Client: The target is the ribonuclease P protein component from a Patescibacteria bacterium.

Target sequence: MLKKINIIRLKKEFEEIRTRGEIHQSPIFGLVTLDIRSEGESRFGFVISKKISKKAVVRNKIRRLLAESVRVNLKNIKKGYLVLFLVKKEIIGMKFGEVETEVKRMFERMGIKKQEKRLGVEG

Starting nanobody, numbered sequentially along the chain: QVQLVESGGGLVQVGGSLRLSCVVSGSISNFLSMGWYRQAPGKRREMVADIMAGFFENYAGSVKGRFTISRDNAKKTSYLQMNNVKPEDTGVYYCRLDYRRPYWGQGTQVTVSS

Consultant: Every structure and every shift in binding described here is predicted rather than measured.

Client: Does D98A in the binder's CDR3 leave binding intact?

Consultant: Yes, and it improves predicted binding. Aspartate and alanine both rest against target T19, so the gain may come from sparing a charged group the cost of partial burial. Elsewhere, binder F55 loses contact with target G30. This mutant becomes the working design.

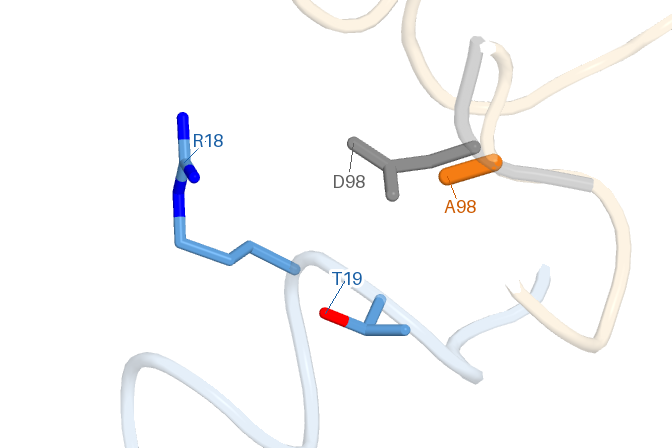
D98A beside target R18 and T19, with the old side chain gray, the new one orange and target residues blue. The close-ups each come from a single predicted structure, whose polar contacts are dashed; only those that persist from model to model count as bonds in the text.

Client: Do E57D in CDR2 and Y99F in CDR3 weaken the interaction?

Consultant: Yes, the modelled interaction weakens, so neither is kept. The shorter aspartate retains the salt bridge to target K51, and binder residue 99 only grazes target T19, with or without its hydroxyl. Binder R96 loses its salt bridge to target E15, but either change could be responsible.

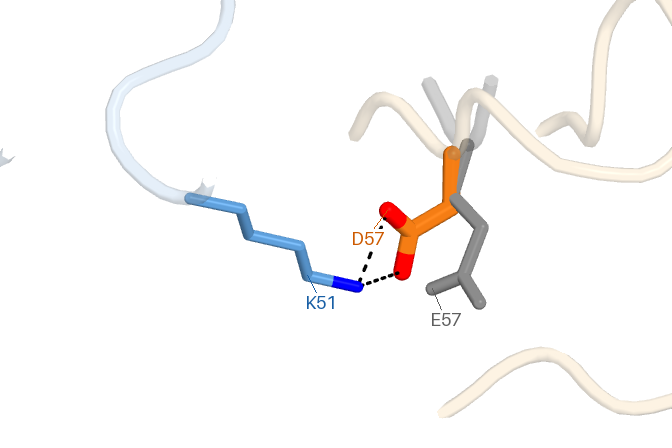
E57D beside target K51.

Client: After F56A in CDR2 and A98L, does the binder attach better?

Consultant: No, it is predicted to attach far less well, with no reliable placement on the target. Alanine removes the ring that lies against target V47, S49 and L86, while leucine adds bulk beside target T19. Lost packing, crowding or both could explain it.

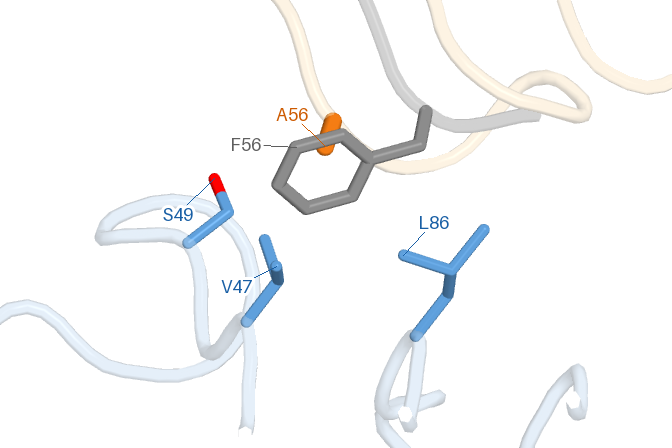
F56A with target V47, S49 and L86.

Client: Does binding survive N30V in CDR1 together with E57Q?

Consultant: No, predicted binding is badly impaired, and the new contacts are too uncertain to read. In the working design, N30 only brushes target I23, while E57 pairs with target K51. Neutral glutamine cannot form that salt bridge, a plausible cost, though the valine may also matter.

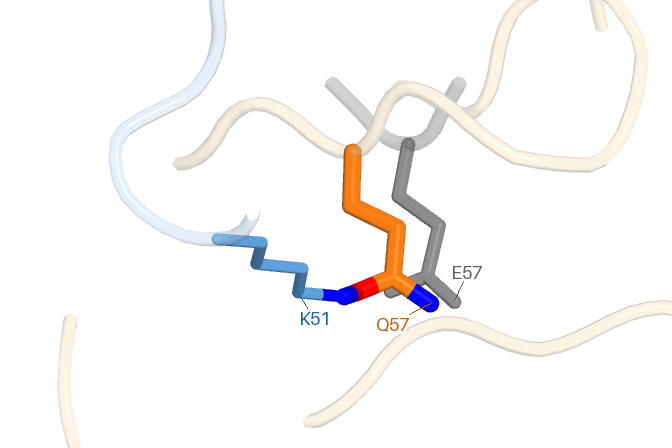
E57Q beside target K51.

Client: Do L32V in CDR1 and A53G in CDR2 weaken the interaction?

Consultant: No, the computed interaction tightens, and both join the working design. Binder residue 32 keeps target R18, G21 and V32 as neighbours, trading T19 for E22 and I23. Glycine preserves the backbone hydrogen bond to target Q25. Binder Y37 gains a hydrogen bond to target R18, and binder R100 now meets target E22 and bonds backbone to backbone with target G21. The smaller residues may together let the loops settle closer.

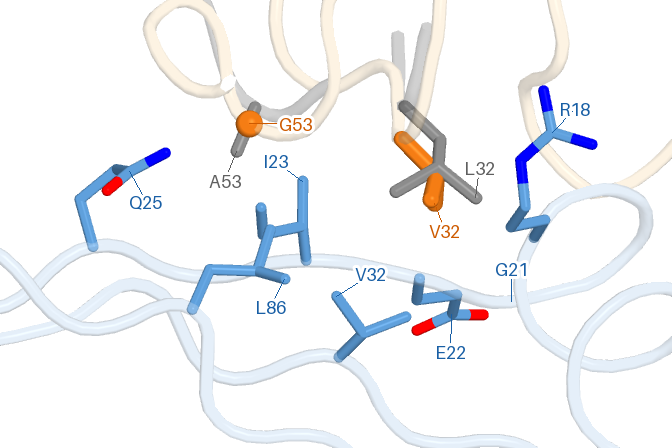
L32V and A53G among target R18, G21, E22, I23, Q25, V32 and L86.

Client: With R96Q and A98S in CDR3, does the binder attach better than before?

Consultant: No, it is expected to attach less well. Binder R96 forms a salt bridge with target E15 and a hydrogen bond with target T19, despite lying near the positive target R18. Glutamine makes no lasting contact. Serine still touches T19, so the lost arginine is the likelier cause, though this pair cannot establish that.

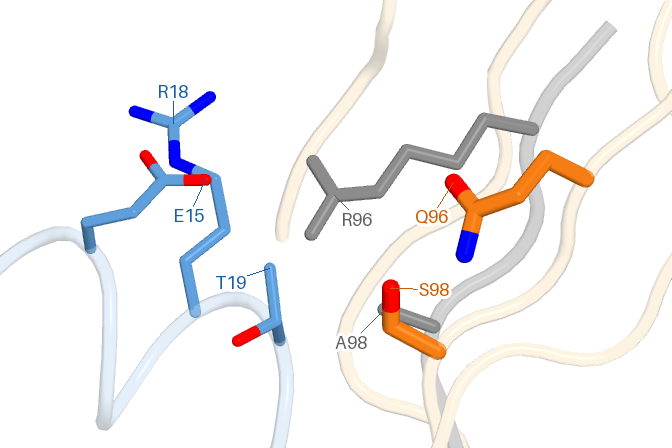
R96Q and A98S near target E15, R18 and T19.

Client: Do F31L in CDR1 and R100K in CDR3 leave binding intact?

Consultant: Yes, predicted binding is essentially untouched. Binder residue 31 only skims target I23 either way. Lysine, positive like arginine, keeps the salt bridge to target E22 and the backbone bond to target G21. With no clear gain, the working design retains F31 and R100.

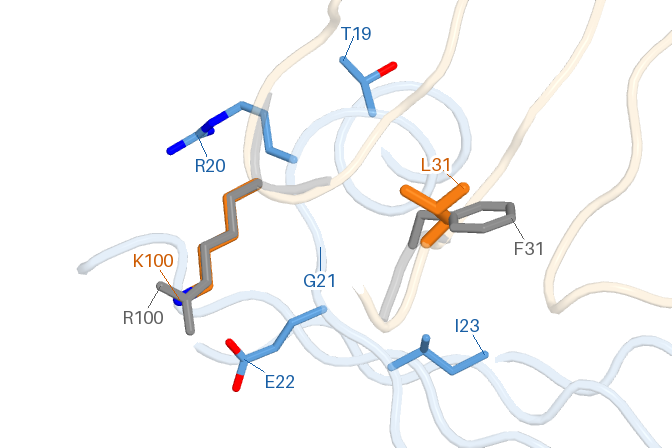
R100K and F31L along target T19 through I23.

Client: Does R100G weaken the interaction?

Consultant: Yes, it weakens the predicted interaction. Glycine has no side chain to pair with target E22, and the backbone bond to target G21 also goes, perhaps because the loop is more flexible. Only faint contacts remain there, and binder Y37 loses its bond to target R18.

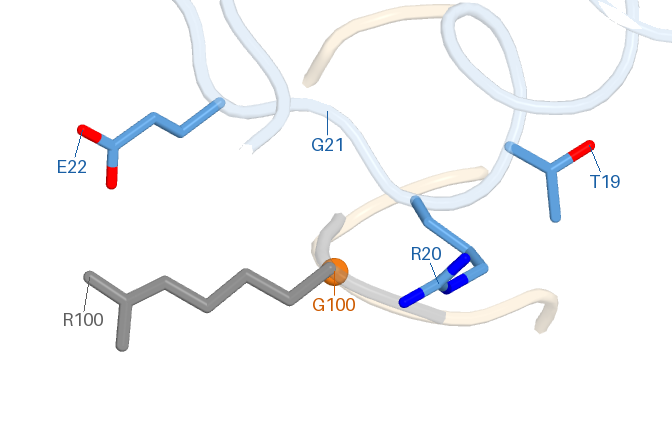
R100G beside target T19, R20, G21 and E22.

Client: Can you say whether the binder attaches better after R96L?

Consultant: It attaches less well in the prediction. Leucine cannot replace arginine's polar links to target E15 and T19 and finds no stable contact. Binder Y37 switches from target R18 to E15, and binder P102 leaves T19. This lone change suggests that arginine is useful here despite the positive charge nearby.

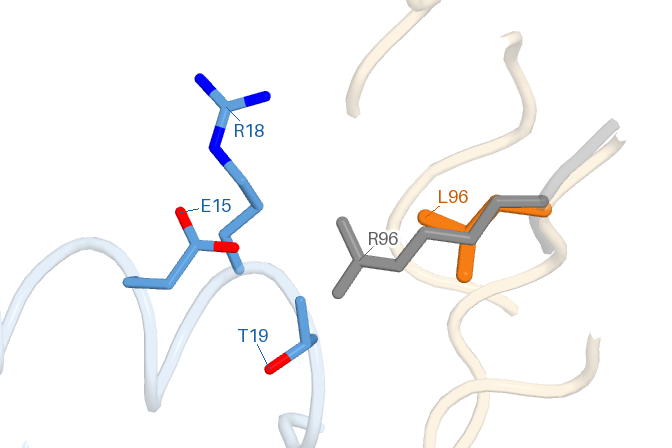
R96L near target E15, R18 and T19.

Client: Do F56G and R96A leave binding intact?

Consultant: No, computed binding falls sharply, and no dependable bound arrangement emerges. The binder gives up both the ring against target V47 and S49 and the arginine reaching target E15 and T19. Stripping CDR2 and CDR3 together probably removes too much support.

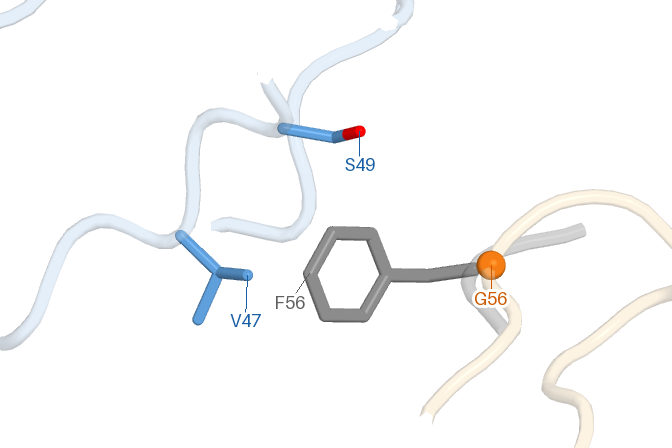
F56G, laid onto the working design's pose, beside target V47 and S49.

Client: Does R100K combined with P102R in CDR3 weaken the interaction?

Consultant: Yes, the modelled interaction weakens greatly. Proline rests on target T19, whereas the new arginine finds no steady partner. Lysine now loses the bonds to target G21 and E22, and binder R96 and Y37 lose their polar links, although binder N30 gains a backbone bond to target I23. Since R100K is tolerated alongside F31L, suspicion falls on P102R or the combination.

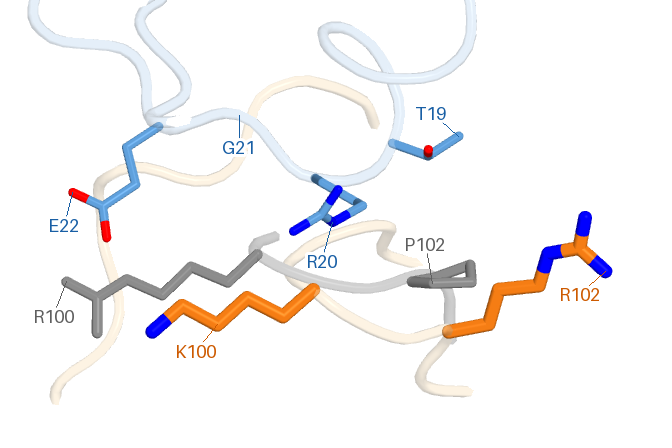
R100K and P102R with target T19 through E22.

Client: Does S33T in CDR1 make the binder attach better?

Consultant: No, predicted attachment is far poorer. Serine hardly reaches target R18, while threonine hydrogen bonds to its backbone. However, binder Y37 loses its bond to R18, and binder F55 comes away from target L86 and K88. The branched side chain may shift the binder at the expense of packing elsewhere.

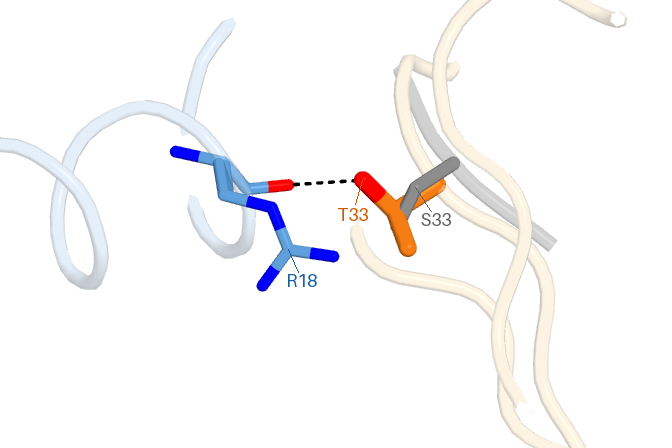
S33T beside target R18.

Client: Is binding preserved with G53I and R100K?

Consultant: No, it is predicted to suffer severely, and the binder has no trustworthy position. In the working design, G53 approaches target Q25 closely enough for a backbone hydrogen bond, so a bulky isoleucine may not fit. Lysine can maintain arginine's links to target G21 and E22 in another mutant, but its share here is unknown.

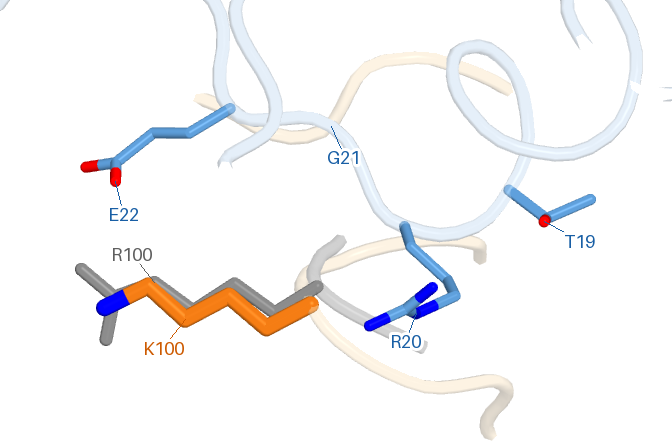
R100K near target T19, R20, G21 and E22.

Client: Does Y99T weaken the interaction?

Consultant: Yes, the computed interaction is much weaker. Both residues only graze the target around T19 and G21, so direct contacts do not explain it. Binder R96 loses its salt bridge to target E15 while gaining a bond to the T19 backbone, and binder Y37 loses its bond to target R18. The ring may help shape CDR3.

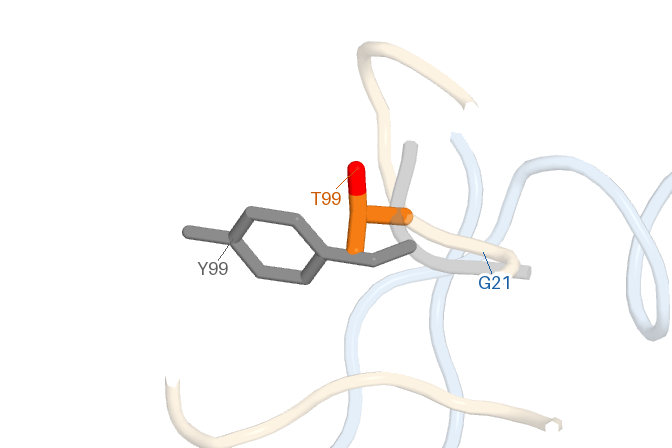
Y99T beside target G21.

Client: After S33D, does the binder attach better?

Consultant: No, it is expected to attach far less well. Aspartate turns serine's faint contact with target R18 into packing and a salt bridge, but binder Y37 loses its bond to R18 and binder R96 no longer lies snugly on target T19. As with threonine, a larger residue here seems to disturb its surroundings.

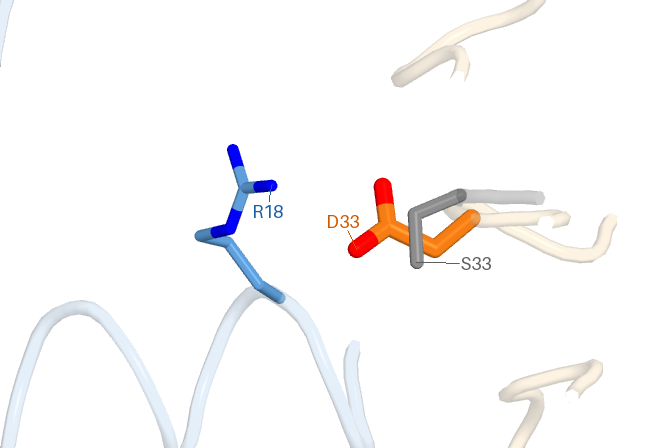
S33D beside target R18.

Client: Does A98P leave binding intact?

Consultant: No, it greatly impairs predicted binding. Proline sits on target T19 as alanine does, but its rigid backbone may reshape CDR3. Binder N30 and Y99 gain hydrogen bonds to target I23 and E22 respectively, while binder Y37 and R96 lose their links to target R18 and E15.

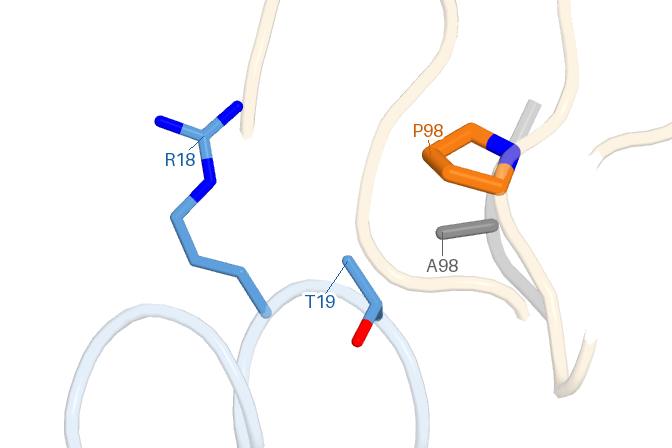
A98P with target R18 and T19.

Client: Do M52L and F56V in CDR2 weaken the interaction?

Consultant: No, the predicted interaction tightens, and both enter the working design. Leucine fits against target R18 and L86 as methionine does, and valine keeps target V47 while giving up S49. Binder Y37 and R96 lose their links to target R18 and E15, though R96 also moves clear of R18's like charge. The contacts do not clearly explain the gain; compact hydrophobic side chains may simply fit better, and neither change can be credited alone.

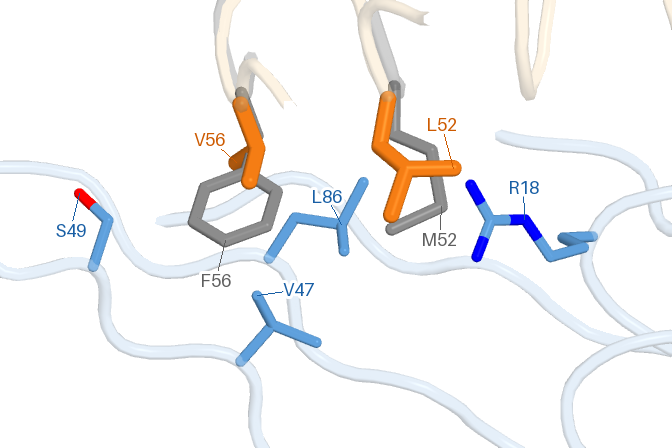
M52L and F56V among target R18, V47, S49 and L86.

Client: With G53K and F55Y in CDR2, does the binder attach better?

Consultant: No, modelled attachment is far worse. Lysine loses glycine's backbone bond to target Q25. Phenylalanine nestles against target L86, V87 and K88, whereas tyrosine only brushes target S49, K51 and V87. Binder V32 also leaves target E22, although binder R96 regains target E15. The long lysine, the added hydroxyl or both may displace CDR2.

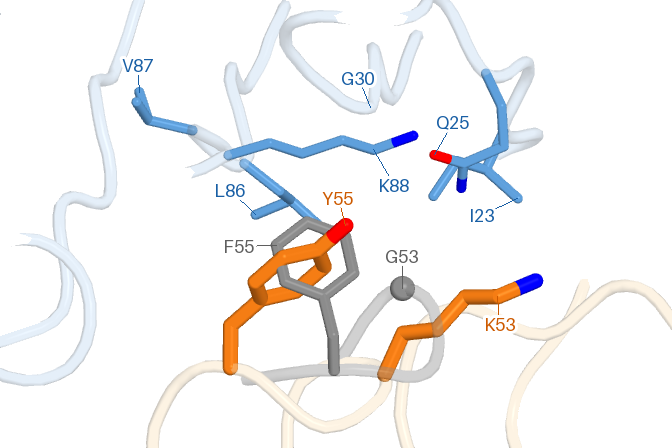
F55Y and G53K with target I23, Q25, G30, L86, V87 and K88.

Client: Which design comes out best overall?

Consultant: The one carrying L32V, M52L, A53G, F56V and D98A. It is predicted to bind far better than the starting nanobody, and its interface is modelled with confidence.

Final sequence: QVQLVESGGGLVQVGGSLRLSCVVSGSISNFVSMGWYRQAPGKRREMVADILGGFVENYAGSVKGRFTISRDNAKKTSYLQMNNVKPEDTGVYYCRLAYRRPYWGQGTQVTVSS

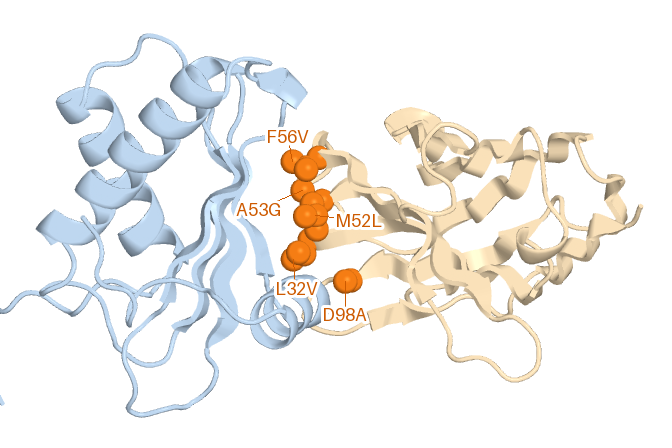
The whole final complex, with the target pale blue, the binder pale orange and side chains that differ from the start as orange spheres.

Client: What does this target want from a binder?

Consultant: The predictions favor compact, nonpolar residues against its strands: binder V32 by target I23 and V32, binder L52 on target L86, and binder V56 on target V47. The binder's F55 ring covers target L86 through K88, and its G53 bonds through the backbone to target Q25. Against T19 in the target's helix, they favor a small, uncharged A98 and the retained P102.

Around that packing, they favor complementary charges, with binder D50, E57 and R100 facing target R18, K51 and E22 respectively, although D50 is never varied. Lysine can serve at binder position 100, while at 96 arginine is preferred, bonding to target T19. The links from binder R96 to target E15 and from binder Y37 to target R18 appear dispensable, since the best design lacks both.

On the binder, the predictions argue against enlarging S33, placing proline at 98, or removing the ring at 99 or the side chain at 100. Bulk at 53 and alanine or glycine at 56 also look unfavorable, though that evidence comes only from paired changes. A new hydrogen bond or salt bridge does not ensure better predicted binding when the surrounding fit shifts with it.